User: Which surface of the target, a bacterial cytotoxin, does this antibody Fv cover?

Target: MYKLKVPNDIAELIRNMHPYLKKKVRASLQTILSDPYSGKALKDELADLRSFRVGRFRVIYRISDQKLIEIVAIGPRENIYEETFRLLKRK

Starting design: VH: QVQLVQSGAEVKKPGASVKVSCKASGYNFKLHYIHWVRQAPGQGLEWMGRIYPYYGSTKYAPRLQDRVTMTRDTSTSTVYMELSSLRSEDTAVYYCAREDLYGRGDEPPEFYWGQGTTVTVSS VL: DVVMTQSPLSLPVTLGQPASISCKSSQSLLDDDGTTYLNWFQQRPGQSPRRLIYKVSNRGSGVPDRFSGSGSGTDFTLKISRVEAEDVGVYYCMQDLDGLSTFGQGTRLEIK

The predicted pose of the binder on its target:
């Protein structure tokens, strides 16, 4: 049984989404929760992360060994991997 | 209504910098790309770059990347494009444009353009 | 990077006749998600551009159905089935693959 952790800034972003996108993102989070390995495994510097496709957006998340799914970033596919790398290097 | 309102015309000398603003309204500012595109007199469109306002992340055209900087202020829903070391060939109309990344259910995604800002670089 | 080449660059057309504009890219515009990120823009004299076509063949909001797009891979076409006076302007293809966009040189459509 997995639990989902959504950091406060990402929760706020989701709350402020247009209703159509918000509905799709929430559905994606439920899919990730029910099937945590359904997202694409990332490589190299992002190797412990997975990416779940939501149209042109990606949900980046981590699965921990305590069955915790942590949402790391949400954003458009063209920038999200670079932004995730920057977030992980932040002090 | 989606609107992009750009700052006014600028006249600059070679070697100076220019900073053009683009104030957005009528949509969720943070969730959509803003592109900058310029057009020299009698010439075609040249893509300069884009910014994703939520993260402030940018991509720039390679031939401009050493002179262009794009930033945003989410509190005023405004993006900025700054071009440094101006040359006469930088004389152009500069447009901002919002790319709708989703559409709204059954609506097609749209590109909404600002009115353009004329920048003239002359000695 | 990706070069977009349009032909013709100047296109005089009689009212009511069809028009066709070609756009070729220096590499495939097919993304690994199965989407081809090719757009067509129209710029009427003295106006900001507007997007006519996205993802090769999808018309933008309010775009008349006399405009159609087609193509795949590296070869794309914009067609106007019957040219009207308000179609005068310059037409651009634009690729939007991998976040670095480029425009074609433009095709100037005029009524002769």
């Amino acid at each position: 049984m997995y639990k989902l952790k959504v950091p406060n800034d990402i929760a706020e972003l989701i709350r402020n989404m247009h209703p159509y996108l918000k509905k799709k993102v929430r559905a994606s989070l439920q899919t990730i929760l029910s099937d945590p390995y359904s997202g694409k495994a990332l490589k190299d510097e992002l190797a412990d992360l997975r990416s779940f496709r939501v149209g042109r957006f990606r949900v980046i998340y981590r699965i921990s060994d305590q069955k915790l799914i942590e949402i790391v970033a949400i954003g458009p596919r063209e920038n999200i991997y670079e932004e995730t790398f920057r977030l992980l290097k932040r002090k | 209504q989606v609107q992009l309102v750009q700052s006014g015309a600028e006249v600059k000398k070679p070697g100076a910098s220019v900073k053009v603003s683009c104030k957005a309204s009528g949509y969720n500012f943070k969730l959509h790309y803003i592109h900058w595109v310029r057009q020299a007199p009698g010439q075609g469109l040249e893509w300069m770059g884009r910014i994703y306002p939520y993260y402030g992340s940018t991509k720039y055209a390679p031939r401009l990347q050493d002179r262009v900087t794009m930033t945003r202020d989410t509190s005023t829903s405004t993006v900025y494009m700054e071009l440094s070391s101006l040359r006469s060939e930088d004389t152009a109309v500069y447009y901002c444009a919002r790319e709708d990344l989703y559409g709204r259910g059954d609506e097609p995604p749209e590109f909404y353009w600002g009115q353009g800002t004329t920048v003239t670089v002359s000695s | 990077d990706v070069v977009m080449t349009q032909s013709p660059l100047s296109l005089p057309v009689t009212l009511g006749q069809p028009a066709s504009i070609s756009c070729k890219s220096s590499q495939s515009l097919l993304d690994d998600d199965g989407t081809t990120y090719l757009n067509w823009f129209q710029q009427r004299p003295g106006q900001s551009p507007r997007r006519l076509i996205y993802k090769v063949s999808n018309r933008g909001s309010g775009v008349p159905d006399r405009f159609s797009g087609s193509g795949s891979g590296t070869d794309f076409t914009l067609k106007i089935s019957r040219v009207e006076a308000e179609d005068v302007g310059v037409y651009y293809c634009m690729q939007d693959l991998d976040g670095l966009s480029t425009f074609g040189q433009g095709t100037r459509l005029e009524i002769k």

Reply: It covers a largely nonpolar patch around Leu13, Met17, Leu21, Phe57 and Pro76, a basic group formed by Arg53, Arg56 and Arg77, and a polar stretch from Glu78 to Glu83. Binder residues are marked heavy or light, and all others belong to the target. Numbering is sequential along each chain. The structures and every effect on binding are computational predictions, not measurements.

User: What does heavy arginine 50 to tyrosine do in the first trial?

Reply: Predicted affinity decreases sharply. Heavy Arg50 hydrogen bonds to target Asn79, and the stiffer tyrosine may be unable to replace that bond. The variant cannot be placed reliably on the target, so this is an inference. The starting design stays.

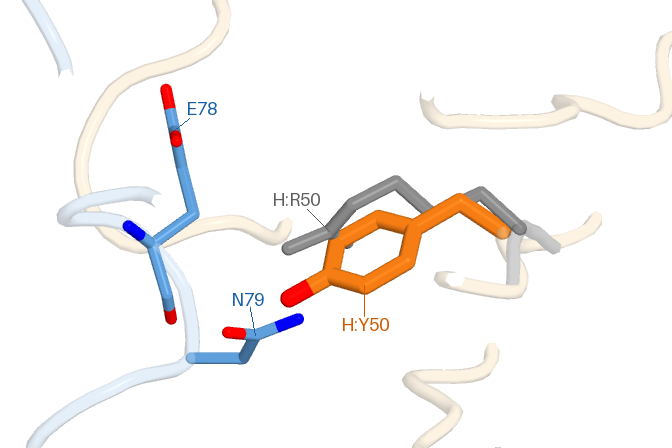
Heavy arginine 50 to tyrosine, with the old side chain gray, the new one orange, and target Glu78 and Asn79 blue. The close-ups each come from a single predicted structure, whose polar contacts are dashed; the description keeps to bonds found in a majority of the models.

User: What about heavy serine 57 to phenylalanine, heavy glycine 105 to valine and light aspartate 33 to tyrosine?

Reply: That combination ranks worse than the start and is dropped. Originally, heavy Ser57 hydrogen bonds to Asn79, heavy Gly105 grazes Tyr20, and light Asp33 forms a salt bridge with Arg53. Trading polar partners for bulk could explain it, but the new contacts are uncertain.

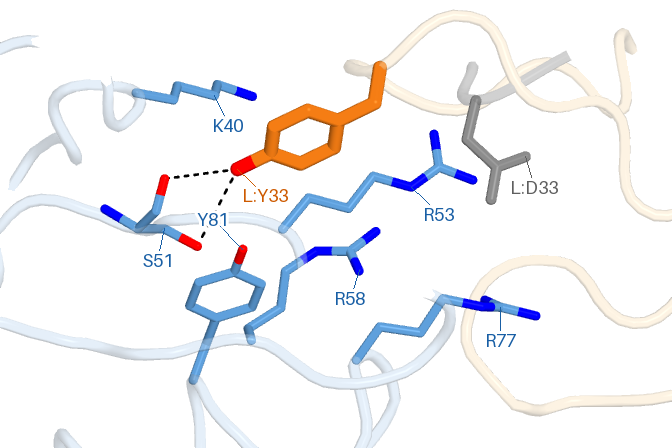
Light aspartate 33 to tyrosine, near target Arg53, Arg58 and Arg77.

User: And heavy tyrosine 55 to serine?

Reply: This is a better predicted binder and becomes the best design so far. Heavy Tyr55 lies against Glu83 and hydrogen bonds to the Ile74 backbone, whereas serine hydrogen bonds to Glu83. A small hydroxyl side chain seems to suit this acidic spot, even though heavy Tyr54 loses its bond to the Asp9 backbone and heavy Lys59 its salt bridge with Glu82. Heavy Tyr102 also gains contact with His18.

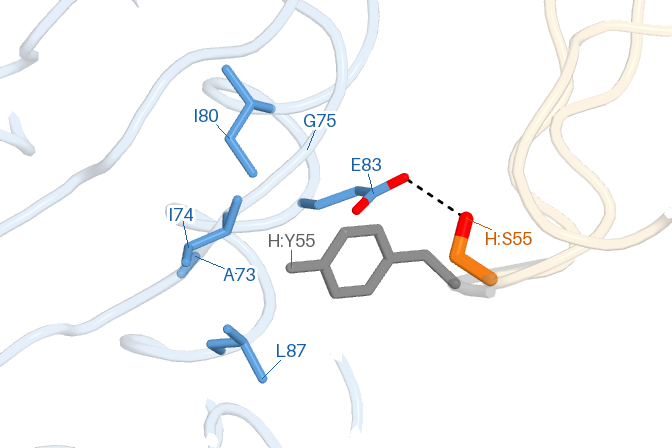
Heavy tyrosine 55 to serine, with target Ile74 and Glu83.

User: How do heavy leucine 31 to tryptophan, heavy tyrosine 52 to leucine and light threonine 35 to glutamate fare?

Reply: They score far below the best design so far. Beforehand, heavy Leu31 rests on Met17, heavy Tyr52 rests on Pro76, and light Thr35 hydrogen bonds to Arg53. No dependable arrangement emerges afterward, and the blame cannot be assigned to one mutation.

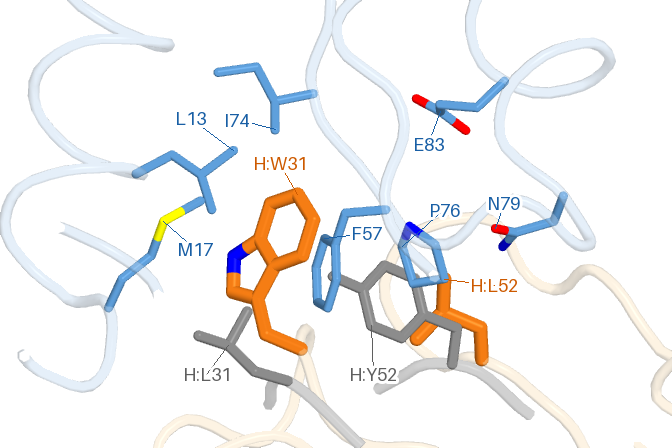
Heavy leucine 31 to tryptophan and heavy tyrosine 52 to leucine, near target Leu13, Met17 and Pro76.

User: What comes of heavy tyrosine 102 to phenylalanine with light tyrosine 37 to glutamate?

Reply: The pair ranks about the same and is not kept. Heavy Tyr102 touches His18 and Leu21, while phenylalanine sits among Tyr20, Leu21, Lys24, Val54, Gly55 and Phe57. Light Tyr37 leans on and hydrogen bonds to Arg77; glutamate instead pairs with Arg56 but approaches the like-charged Glu78. Elsewhere, salt bridges form to Glu82 and Arg77, and heavy Tyr33 loses its bond to Asn79. Gains and losses may cancel.

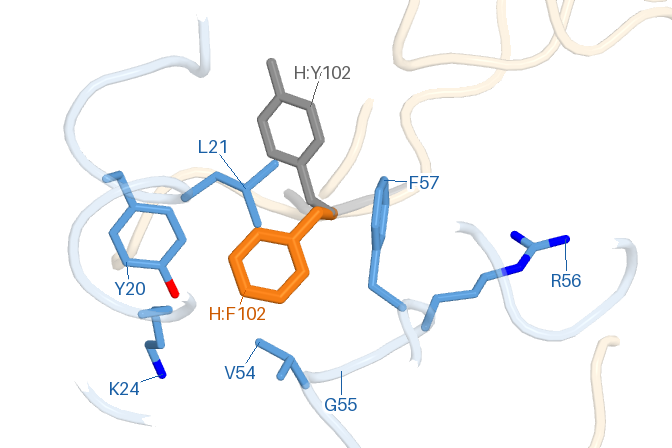
Heavy tyrosine 102 to phenylalanine, among target Tyr20, Leu21, Lys24 and Phe57.

User: What about light threonine 35 to glutamate with light tyrosine 37 to proline?

Reply: Predicted affinity increases greatly, and both mutations carry forward. Light Glu35 turns a hydrogen bond with Arg53 into a salt bridge. Light Pro37 gives up tyrosine's hold on Arg77 and makes no lasting contact, but light Asp33 now pairs with that arginine. Better charge matching is a plausible reason, though neither mutation is tested alone.

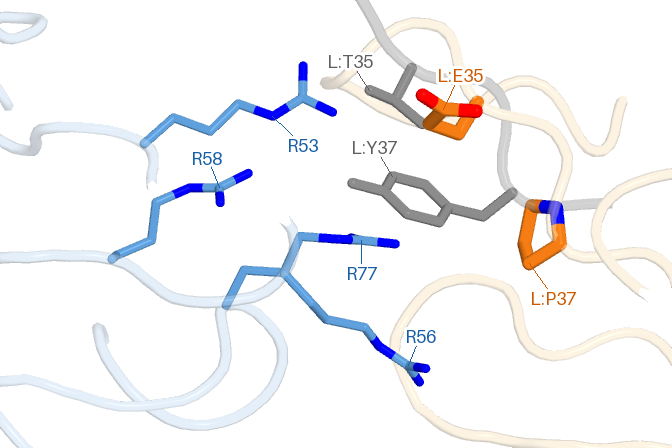
Light tyrosine 37 to proline and light threonine 35 to glutamate, with target Arg53, Arg56, Arg58 and Arg77.

User: And heavy leucine 31 to isoleucine plus heavy tyrosine 52 to serine?

Reply: The result is a much poorer predicted binder. Heavy Leu31 had nestled against Leu13 and Met17, and heavy Tyr52 against Pro76. Aromatic rings stack well on proline, so losing the ring may matter, although the variant's structure is too uncertain to show it.

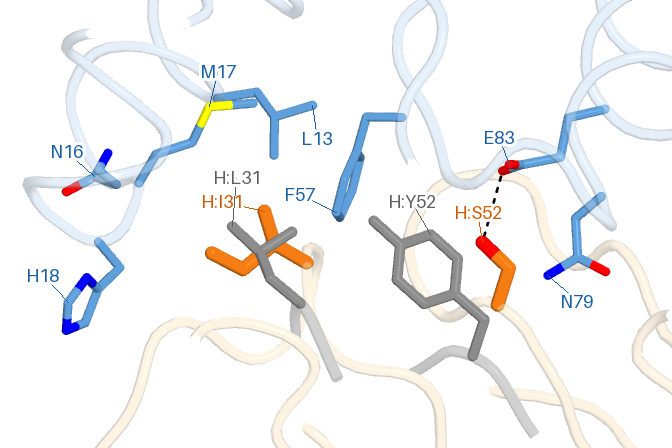
Heavy leucine 31 to isoleucine and heavy tyrosine 52 to serine, near target Leu13, Met17 and Asn79.

User: Suppose the trial combines heavy leucine 31 to valine, heavy tyrosine 102 to phenylalanine and heavy arginine 104 to phenylalanine?

Reply: It ranks worse. Heavy Val31 keeps Leu13 but loses Met17, heavy Phe102 keeps Leu21 but loses His18 and Phe57, and heavy Phe104 meets His18 as arginine did. Thinner packing over the nonpolar patch is the likely cost.

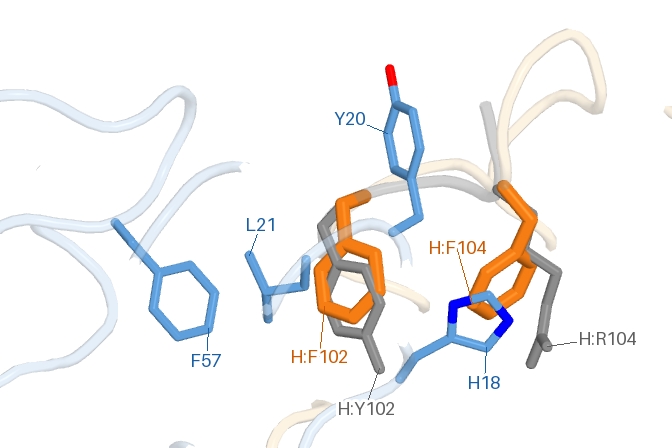
Heavy tyrosine 102 to phenylalanine and heavy arginine 104 to phenylalanine, with target His18, Tyr20, Leu21 and Phe57.

User: What happens with heavy leucine 31 to tyrosine and light aspartate 31 to tryptophan?

Reply: Predicted affinity decreases steeply. Heavy Tyr31 retains Leu13 but exchanges Met17 for Asn16. Light Trp31 lies against Arg77 without aspartate's salt bridge. New hydrogen bonds elsewhere, to Asn79 and Arg53, apparently do not make up for the lost packing and charge pairing.

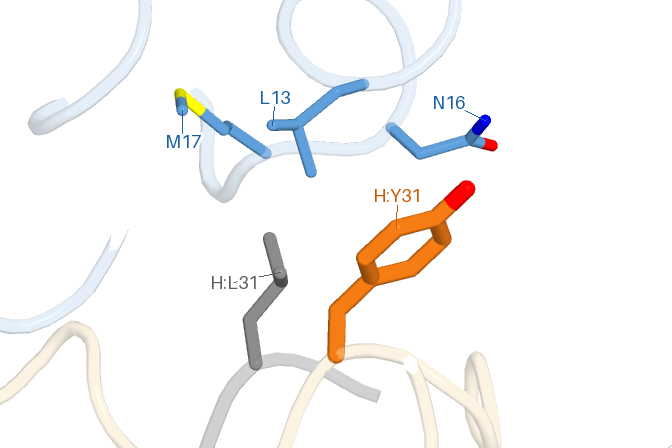
Heavy leucine 31 to tyrosine, beside target Leu13, Asn16 and Met17.

User: How about heavy tyrosine 33 to tryptophan and heavy glycine 103 to serine?

Reply: This variant scores far below the best design so far. Heavy Tyr33 contacts Pro76 and Glu78 and hydrogen bonds to Glu78 and Asn79; tryptophan keeps only the packing against Glu78. Heavy Ser57 also leaves Asn79, and heavy Tyr102 leaves Phe57. Heavy position 103 just brushes Tyr20 either way, so suspicion falls on the lost tyrosine, without proof.

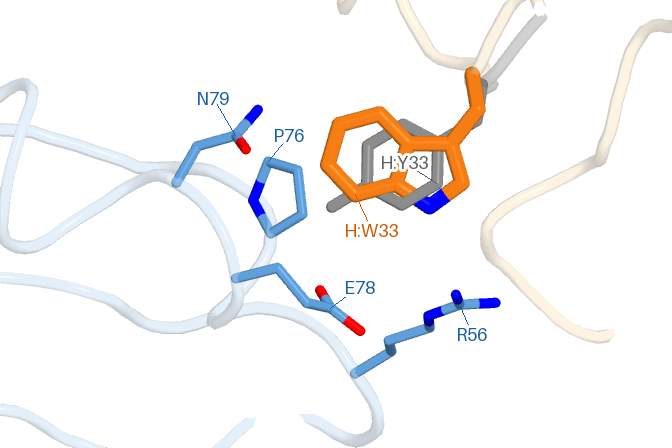
Heavy tyrosine 33 to tryptophan, with target Pro76, Glu78 and Asn79.

User: And heavy asparagine 28 to threonine, heavy glycine 103 to lysine and heavy arginine 104 to valine?

Reply: Together they rank better, and all are kept. Heavy Thr28 loses asparagine's bond to the Asn16 backbone and only skims Met17 and His18, while heavy Lys103, like glycine, hardly reaches Tyr20. Heavy Val104 keeps the His18 contact and adds Tyr20. Heavy Tyr33, light Asp31 and light Asp33 also gain contacts. The fit may be snugger overall, but no single mutation can take the credit.

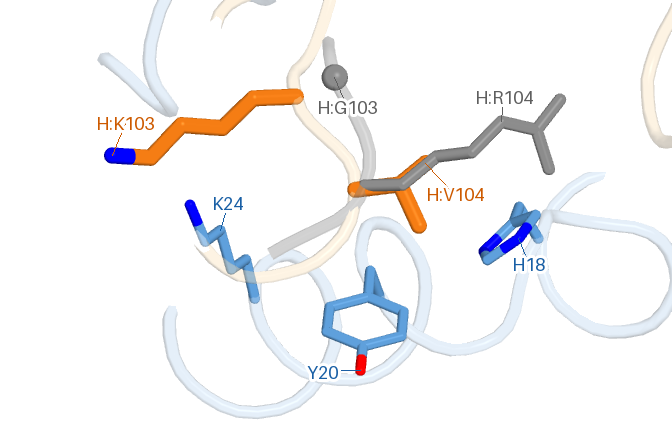
Heavy arginine 104 to valine and heavy glycine 103 to lysine, near target His18, Tyr20 and Lys24.

User: What does heavy glutamate 99 to tyrosine do?

Reply: It makes a far poorer predicted binder. Heavy Glu99 forms a salt bridge with Arg56, which a bulky neutral ring cannot reproduce. That probably explains the drop, though the variant has no trustworthy placement to inspect.

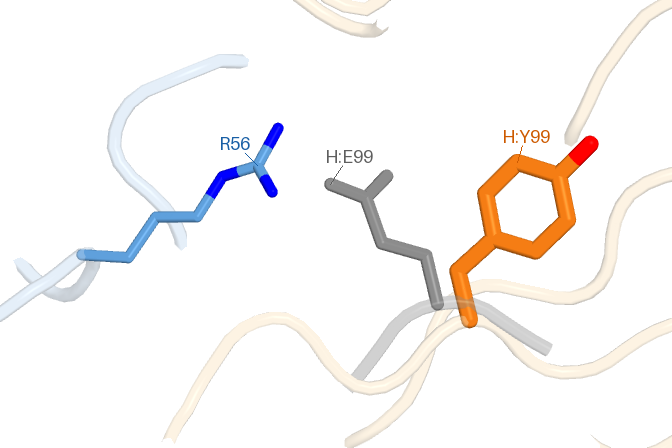
Heavy glutamate 99 to tyrosine, with target Arg56.

User: And heavy glutamate 99 to tryptophan with light glycine 99 to asparagine?

Reply: These rank far worse too. The acid facing Arg56 is again removed, and light Gly99, which only grazes Glu78, acquires a side chain. The new contacts are unresolved, but the result fits a need for heavy Glu99.

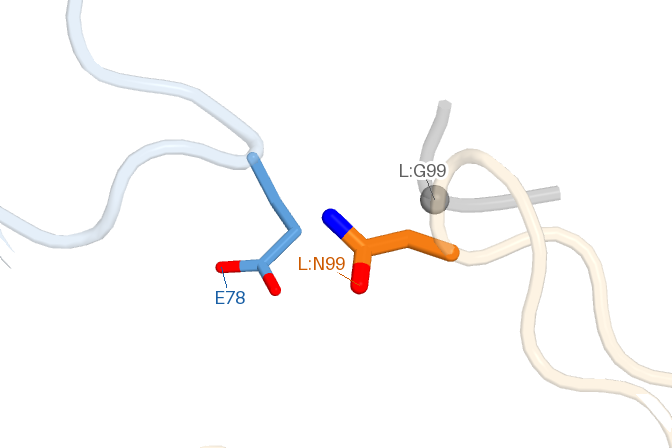
Light glycine 99 to asparagine, with target Glu78.

User: What about heavy leucine 31 to tyrosine alone?

Reply: Predicted affinity decreases. Leucine touches Leu13 and Met17, while tyrosine touches Leu13 and Asn16, suggesting that an aliphatic side chain reaching Met17 fits better. The steeper fall alongside light Trp31 hints that light Asp31 matters too, although the backgrounds differ.

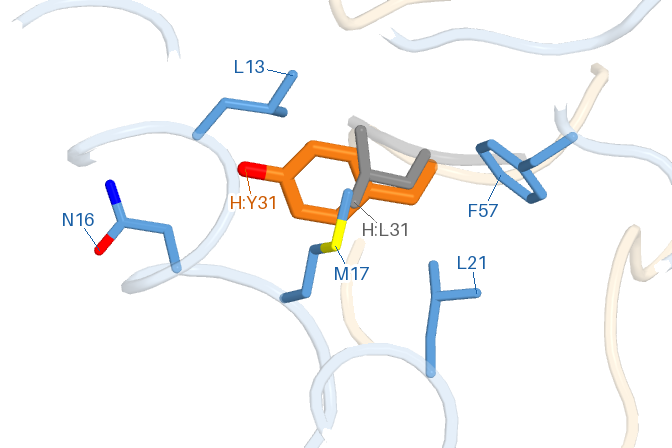
Heavy leucine 31 to tyrosine, among target Leu13, Asn16, Met17, Leu21 and Phe57.

User: How do heavy tyrosine 52 to aspartate, heavy serine 57 to glycine and heavy valine 104 to aspartate compare?

Reply: They score far below the best design so far. There, heavy Tyr52 covers Pro76, heavy Ser57 meets Asn79 and Glu83, and heavy Val104 sits against His18 and Tyr20. Putting charges at packing sites is probably costly, but how this variant would sit is unclear.

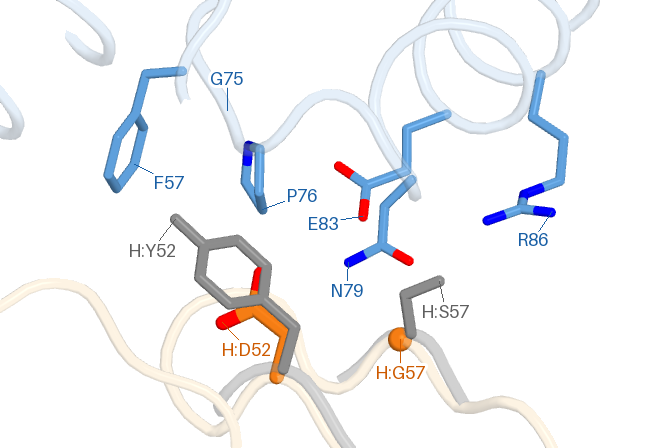
Heavy tyrosine 52 to aspartate and heavy serine 57 to glycine, laid onto the earlier design's pose near target Pro76, Asn79 and Glu83.

User: What of heavy tyrosine 54 to methionine with light glutamate 35 to tryptophan?

Reply: That design ranks worse. Heavy Met54 preserves tyrosine's contact with Leu13, but light Trp35 loses the Arg53 salt bridge and finds no stable partner. Heavy Tyr33 also stops packing against Asn79. The missing charge pair is a reasonable explanation, though it is not isolated.

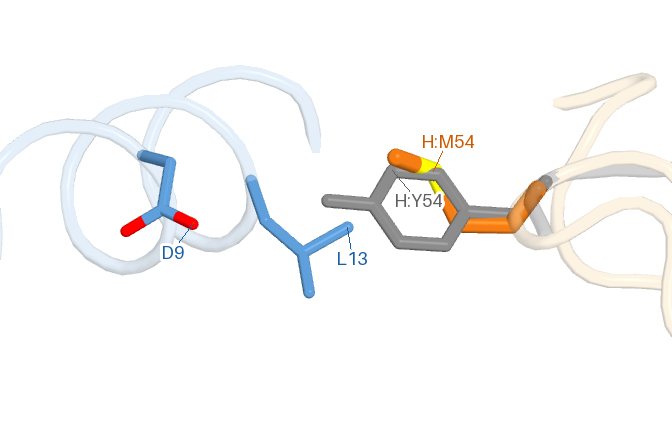
Heavy tyrosine 54 to methionine, beside target Asp9 and Leu13.

User: Which design is best overall?

Reply: The one carrying heavy Thr28, Ser55, Lys103 and Val104 with light Glu35 and Pro37. It ranks far better than the start, and its interface is predicted with confidence.

Its sequence: VH: QVQLVQSGAEVKKPGASVKVSCKASGYTFKLHYIHWVRQAPGQGLEWMGRIYPYSGSTKYAPRLQDRVTMTRDTSTSTVYMELSSLRSEDTAVYYCAREDLYKVGDEPPEFYWGQGTTVTVSS VL: DVVMTQSPLSLPVTLGQPASISCKSSQSLLDDDGETPLNWFQQRPGQSPRRLIYKVSNRGSGVPDRFSGSGSGTDFTLKISRVEAEDVGVYYCMQDLDGLSTFGQGTRLEIK

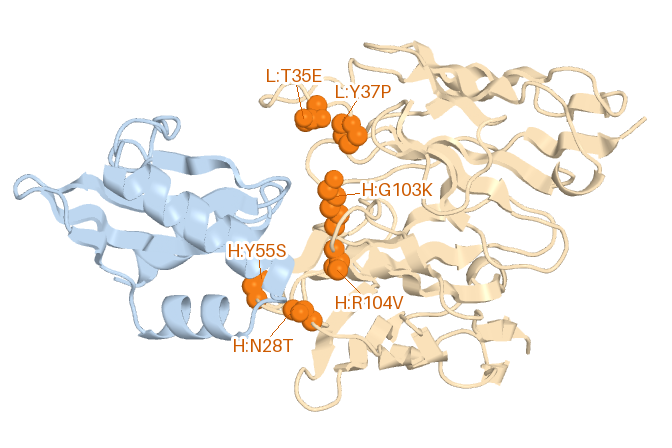
The whole final complex, with the target pale blue, the binder pale orange and side chains that differ from the start as orange spheres.

User: What does this target want from a binder?

Reply: The predictions favor acids facing its arginines: heavy Glu99 and light Asp96 at Arg56, light Glu35 at Arg53, light Asp31 at Arg77, and light Asp33 at Arg58 and Arg77. Around Glu78 and Asn79 they favor hydrogen bonds from heavy Tyr33 and heavy Arg50, with a small hydroxyl side chain at heavy position 55 for Glu83.

For packing, they favor leucine at heavy position 31 against Leu13 and Met17, and an aromatic ring at heavy position 52 over Pro76, though the latter is only ever changed alongside other positions. Heavy Leu101 and Tyr102 cover target Phe57, and heavy Val104 covers target His18 and Tyr20.

They disfavor replacing the interface acids or heavy Arg50 with aromatics, resizing heavy Leu31, and combinations that enlarge heavy Tyr33 or put aspartate at the packing sites.